Engineer: The target is the AP-3 complex subunit sigma-like protein from Cucurbita: MIRAVIVMNTQGKPRFAKFYDFQPIEKQLELIRSVYGVLCSRAENVSNFVEAESIFGPDSRLVYKHFATLYFVFVFNSSENELAMLDLIQG

The starting design is a 90-residue minibinder: DDEIERAIREVRRPVRKIISAARKPRRRSKESQREIMKLIIEALEAVVKLIEIIDKEEAKGKRGKEEEKIAEEALEKFFEALLFILQALQ

Where do they meet?

Analyst: The binder's second and third helices cover target strands bearing Val5, Val7, Phe16, Phe67, Leu70, Phe72 and Phe74. Target Lys13 and Arg15 add positive charge beside this hydrophobic surface. All structures and outcomes here are computed, not measured.

Engineer: What happens with Val48Tyr, Asp55Trp, Glu76Ile and Gln90Tyr in the binder?

Analyst: The modelled interaction gets much weaker, with no reliable pose. Val48 normally nestles among target Phe67, Ala68, Leu70 and Phe72, where tyrosine may be too large. Tryptophan also cannot replace Asp55's salt bridge to target Arg15.

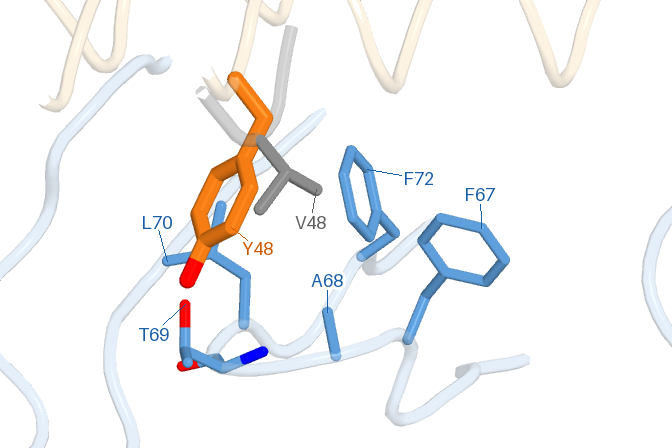
Val48Tyr overlaid on the earlier pose near target Phe67, Leu70 and Phe72, with the old side chain gray, the new one orange and target residues blue. Only one of the repeated predictions is pictured each time, with dashes for its possible hydrogen bonds; the description keeps to bonds found in a majority of the models.

Engineer: And Leu75Phe with Gln87Glu?

Analyst: This pair weakens the modelled interaction. Position 75 still rests on target Phe16, while position 87 loses a faint contact with target Asn81. Those small differences do little to explain it.

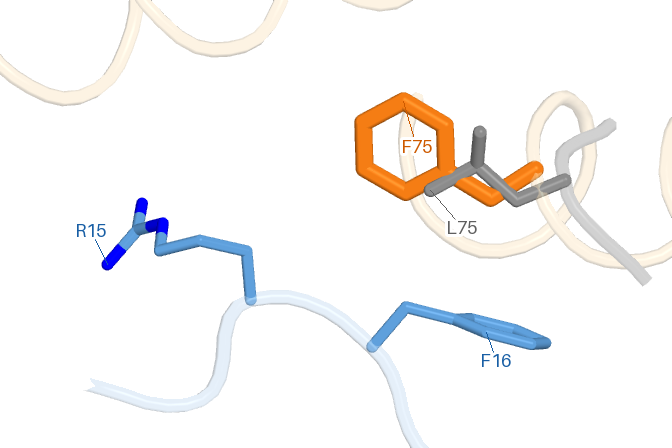
Leu75Phe beside target Arg15 and Phe16.

Engineer: How about Leu44Ala, Glu45Asp, Val48Ile and Phe79Tyr?

Analyst: The modelled interaction is far weaker, and the binder's placement is uncertain. The original residues at 44, 45 and 48 all touch target Phe67, and Phe79 sits among target Val5, Val7, Phe16, Phe72 and Phe74. Disturbing both patches may be too much.

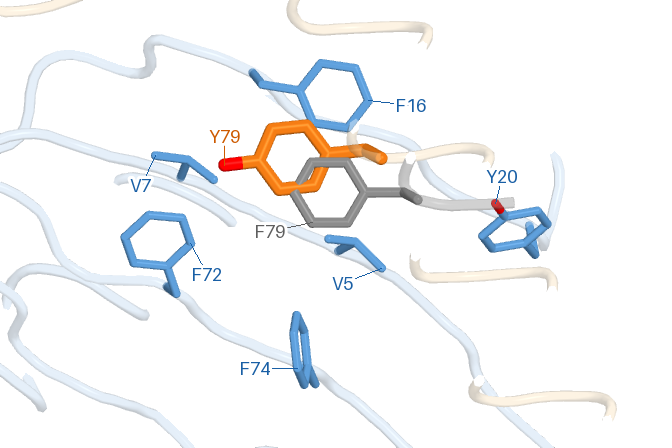
Phe79Tyr near target Val5, Val7, Phe16, Phe72 and Phe74.

Engineer: Suppose Phe79Tyr comes with Ile41Val, Leu44Val and Gln90Gly.

Analyst: That gives a weaker modelled interaction. Tyr79 keeps target Val5 and Phe16 but loses Val7, Phe72 and Phe74, perhaps because its hydroxyl suits a nonpolar pocket poorly. Gly90 gives up a hydrogen bond to target Asn81. Val44 retains its contacts, and Val41 and binder Ile40 gain packing on target Gly91 and Leu88, respectively, apparently without compensating.

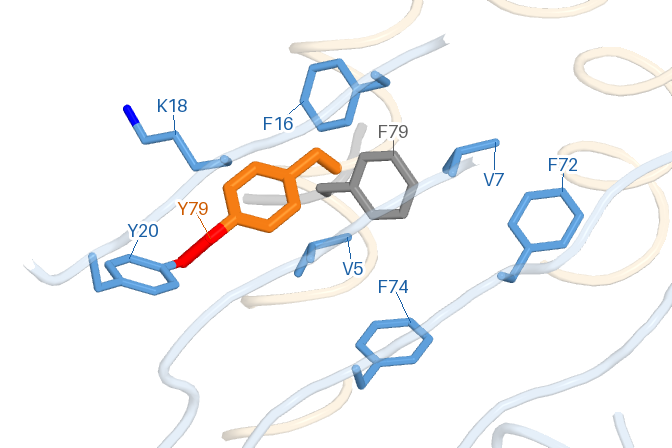
Phe79Tyr with target Val5, Val7, Phe16, Phe72 and Phe74.

Engineer: What does Glu72Asp do alone?

Analyst: The modelled interaction is about the same. Either acid only grazes target Phe16, so shortening it probably sacrifices little.

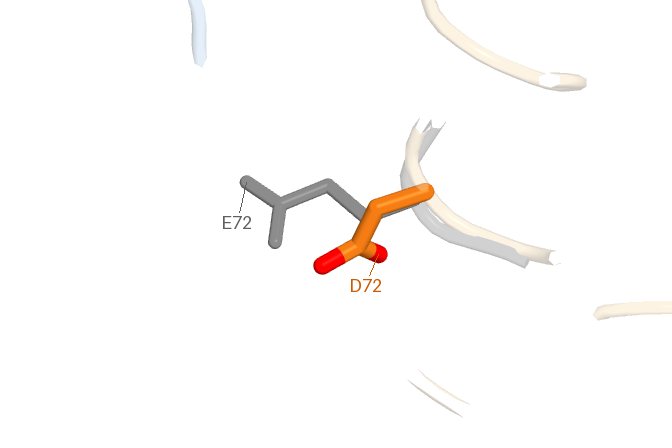
Glu72Asp, with no target residue close enough to draw.

Engineer: What about Glu45Lys, Val47Ala, Ile51Leu and Glu58Leu?

Analyst: Together they make the modelled interaction much weaker, leaving no dependable pose. Leucine cannot form Glu58's salt bridges to target Lys13 and Arg15. Alanine offers less surface than Val47 to target Phe72, and the branching changes where Ile51 meets target Arg15 and Leu70. Any of these could contribute.

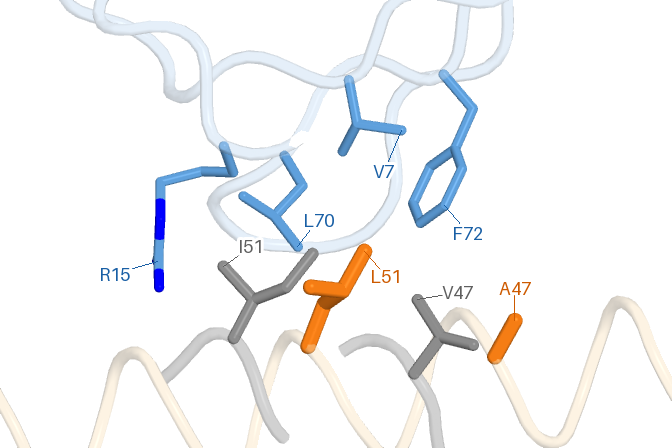
Ile51Leu and Val47Ala near target Val7, Arg15, Leu70 and Phe72.

Engineer: And Glu72Ile with Gln90Ser?

Analyst: The modelled interaction holds roughly steady. Ile72 still just brushes target Phe16, and serine's hydroxyl preserves the hydrogen bond to target Asn81. The starting sequence remains the best design so far.

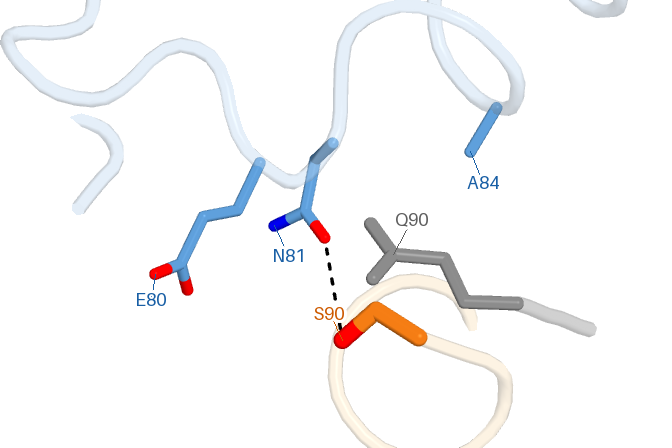
Gln90Ser beside target Glu80, Asn81 and Ala84.

Engineer: How does a variant with Leu44Ile, Asp55Ala, Glu72Asp and Leu82Val fare?

Analyst: Its modelled interaction is far weaker, with no settled pose. Glu72Asp is harmless alone, which points toward the others. Alanine removes the charge facing target Arg15, while side chains branched near the backbone may fit poorly where Leu44 meets target Phe67 and Phe72, and Leu82 meets target Phe74 and Leu88.

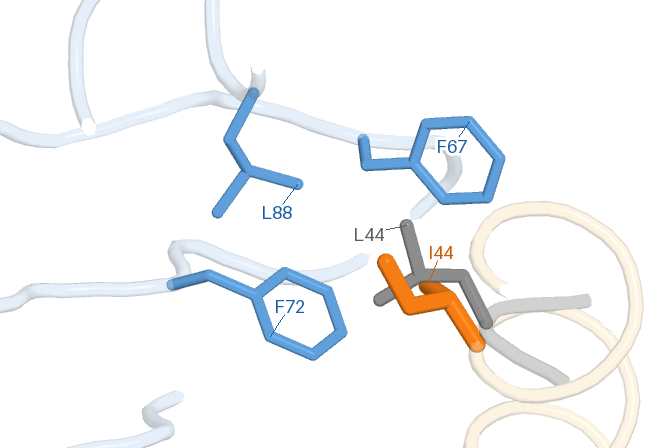
Leu44Ile overlaid on the earlier pose near target Phe67, Phe72 and Leu88.

Engineer: What about just Ile51Lys?

Analyst: That single mutation greatly weakens the modelled interaction, and no convincing pose remains. Ile51 lies against target Leu70 and Arg15. Lysine would put a positive charge into that packing, next to another positive charge, which is the likely problem.

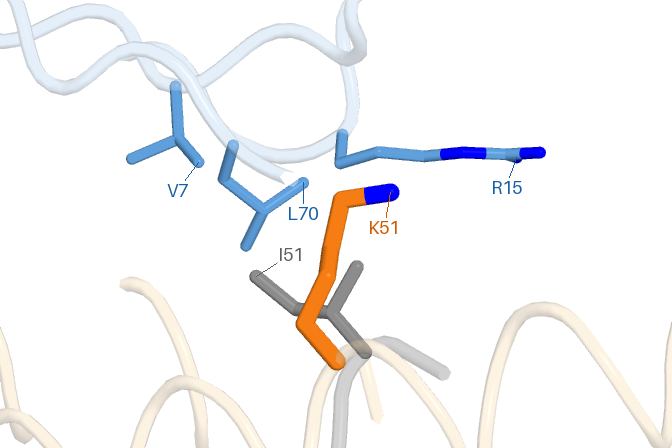
Ile51Lys overlaid on the earlier pose near target Val7, Arg15 and Leu70.

Engineer: And Leu44Phe, Glu52Leu, Phe79Tyr and Gln87Tyr?

Analyst: The modelled interaction becomes much weaker, and the pose is unreliable. Leucine cannot keep Glu52's hydrogen bond to target Thr69, a ring at 44 may crowd target Phe67 and Phe72, and Tyr79 again brings a hydroxyl to a hydrophobic site. Their effects cannot be separated.

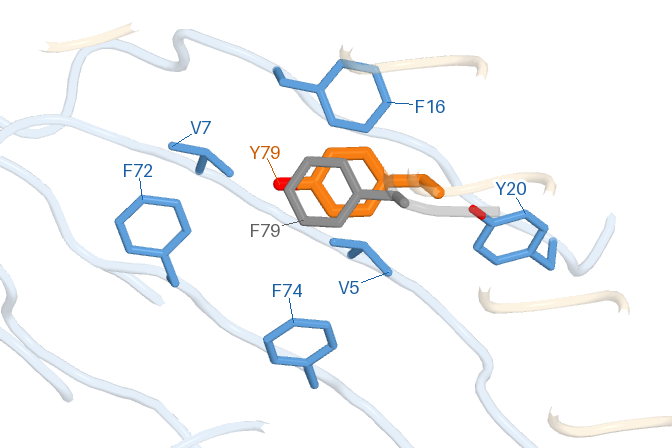
Phe79Tyr near target Val5, Phe16, Tyr20, Phe72 and Phe74.

Engineer: What comes of Glu45Arg, Glu72Tyr, Leu82Ile and Leu83Ala?

Analyst: There is little change in the modelled interaction. Arg45 still leans on target Phe67, and Tyr72 skims target Arg15 and Phe16. Ile82 keeps target Phe74 but loses Leu88, while Ala83 loses target Tyr20 and Phe74 and scarcely reaches Ile2. Either that packing is dispensable or another mutation offsets its loss. None of this is kept.

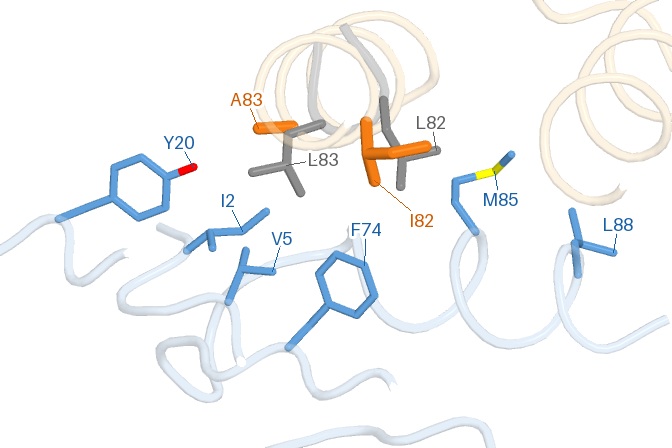
Leu83Ala and Leu82Ile near target Ile2, Tyr20, Phe74 and Leu88.

Engineer: How about Met37Val and Glu58Lys?

Analyst: The modelled interaction gets weaker, and the pose is in doubt. Met37 only grazes target Asp87 and Gly91, so the likelier cause is the charge reversal at 58, opposite target Lys13 and Arg15.

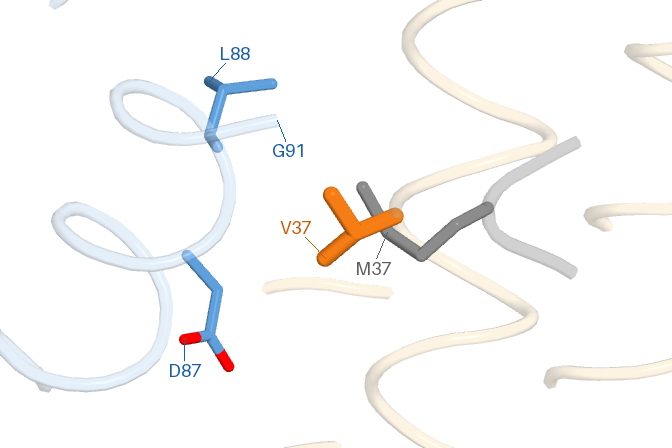
Met37Val near target Asp87, Leu88 and Gly91.

Engineer: And Leu44Met with Glu80Asp?

Analyst: The modelled interaction gets stronger, making this the best design so far. Flexible Met44 maintains the packing on target Phe67 and Phe72. Binder Glu80 had no consistent contact, but the shorter Asp80 forms a salt bridge with target Lys18 and a hydrogen bond with target Tyr20. Binder Glu76 also now meets that lysine. These additions could explain the gain, though neither mutation is isolated.

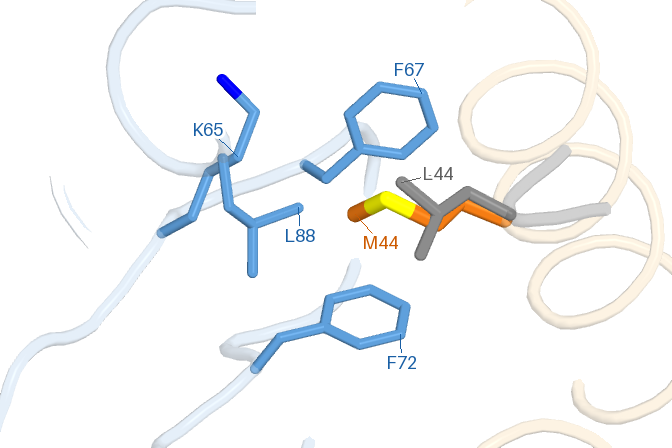
Leu44Met near target Lys65, Phe67, Phe72 and Leu88.

Engineer: What if Glu72Tyr alone is added to that?

Analyst: It strengthens the modelled interaction and is carried forward. Glutamate just brushed target Phe16, and tyrosine lightly touches both Phe16 and Arg15. Such faint contacts leave the reason unclear.

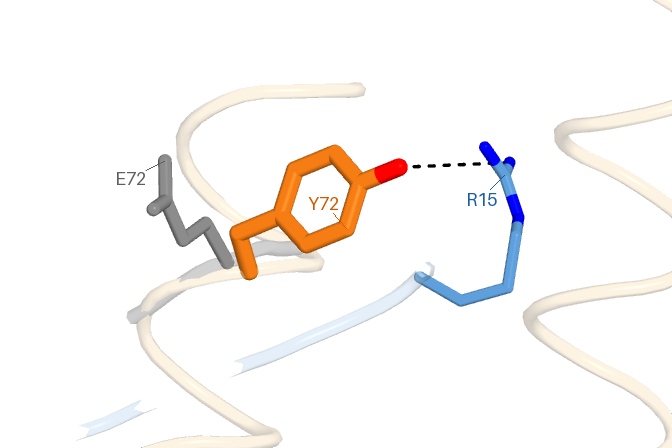
Glu72Tyr near target Arg15.

Engineer: From there, what about Glu52Lys, Tyr72His, Leu75Gln and Phe79Tyr?

Analyst: The modelled interaction is far weaker, with no trustworthy pose. Leu75 and Phe79 both pack against target Phe16, and making them more polar plausibly spoils that patch. The variant also gives up the helpful Tyr72 and reverses a charge near target Thr69.

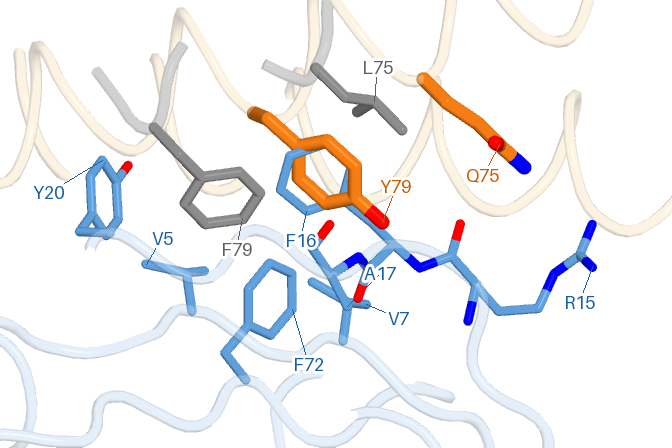
Phe79Tyr and Leu75Gln overlaid on the earlier pose near target Val5, Val7, Phe16 and Phe72.

Engineer: And Gln33Arg, Ile51Val, Leu75Met and Glu76Ser?

Analyst: A stronger modelled interaction makes this the best design so far. Arg33 forms a salt bridge with target Asp87, where glutamine had no steady partner. Val51 still packs on target Arg15 and Leu70, and Met75 on target Phe16. Ser76 stays against Phe16 and trades a salt bridge with target Lys18 for a hydrogen bond. Binder Tyr72 now packs on Phe16 and hydrogen-bonds to the backbone of target Ala17, while binder Glu52 regains its bond to target Thr69. No single mutation can take the credit.

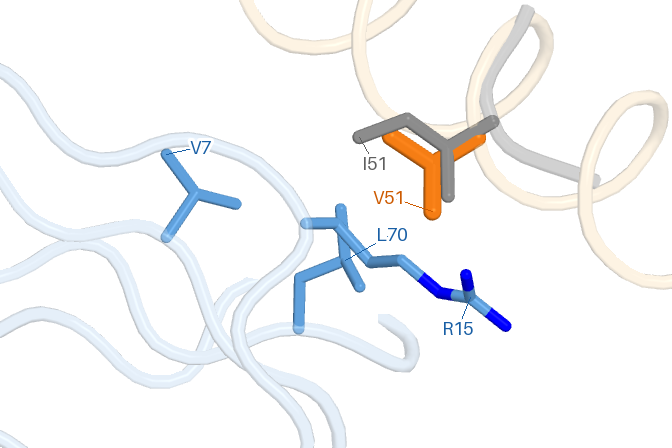
Ile51Val near target Val7, Arg15 and Leu70.

Engineer: What happens with Met37Trp, Phe79Trp, Leu82Glu and Leu86Val?

Analyst: The modelled interaction gets much weaker. Trp79 touches the same residues as phenylalanine, Trp37 adds target Leu88 and Gly91, and Val86 packs on target Met85 and Leu88. However, Glu82 leaves target Phe74 for Leu88, and binder Gln90 loses a hydrogen bond to the backbone of target Glu80. An acid among hydrophobic residues, or crowding by the tryptophans, may outweigh the extra packing.

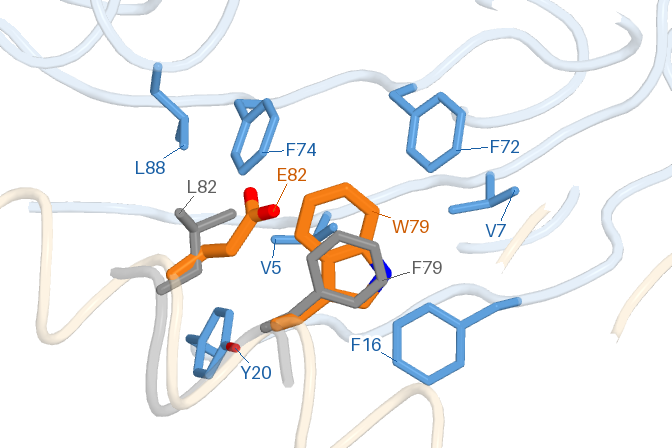
Phe79Trp and Leu82Glu near target Phe16, Phe72, Phe74 and Leu88.

Engineer: And Glu45Asp, Asp55His, Glu58Arg and Phe79Tyr?

Analyst: This variant's modelled interaction is much weaker, and its pose is unresolved. Both acids that pair with target Arg15 are gone, and Arg58 would probably repel it and target Lys13. Tyr79, and the shorter Asp45 beside target Phe67, may add to the loss.

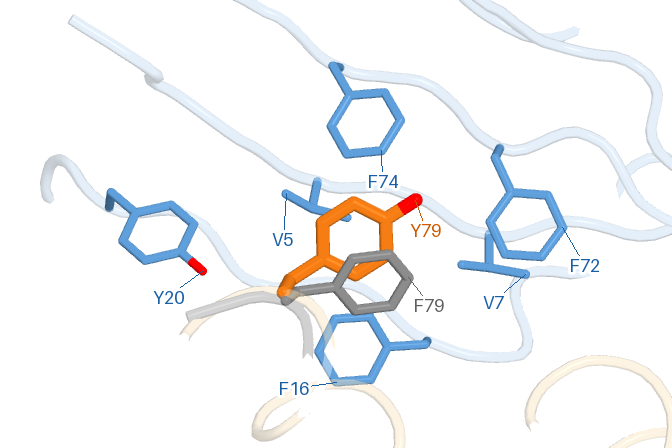
Phe79Tyr overlaid on the earlier pose near target Val5, Val7, Phe16, Phe72 and Phe74.

Engineer: Which design is best overall?

Analyst: The one carrying Gln33Arg, Leu44Met, Ile51Val, Glu72Tyr, Leu75Met, Glu76Ser and Glu80Asp. Its modelled interaction is far stronger than the starting design's, and its interface is confidently predicted. Its sequence is: DDEIERAIREVRRPVRKIISAARKPRRRSKESRREIMKLIIEAMEAVVKLVEIIDKEEAKGKRGKEEEKIAYEAMSKFFDALLFILQALQ

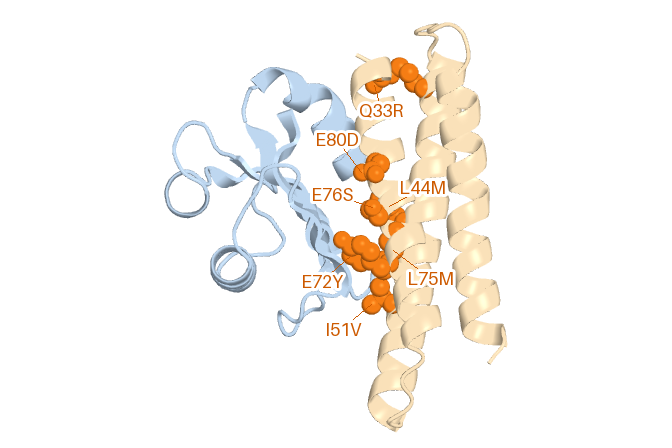
The final complex, with the target pale blue, the binder pale orange and side chains that differ from the start as orange spheres.

Engineer: So what does this target want from a binder?

Analyst: The predictions favor a hydrophobic center. Binder Met44, Val47, Val48 and Val51 cover the patch around target Phe67, Leu70 and Phe72. Binder Phe79 occupies the neighboring pocket, with Tyr72 and Met75 on target Phe16, and Leu82 and Leu83 on target Phe74.

Around that center they favor complementary polar groups: acids at 55 and 58 for target Arg15 and Lys13, Asp80 and Ser76 for target Lys18, and Arg33 for target Asp87. Positions 45, 83 and 90 appear more forgiving.

The clearest thing to avoid is lysine at 51. Every variant that replaces Phe79 or removes an acid at 55 or 58 also has a weaker modelled interaction, though always alongside other mutations. On similarly indirect evidence, the predictions disfavor a large ring at 48 and a charge at 82.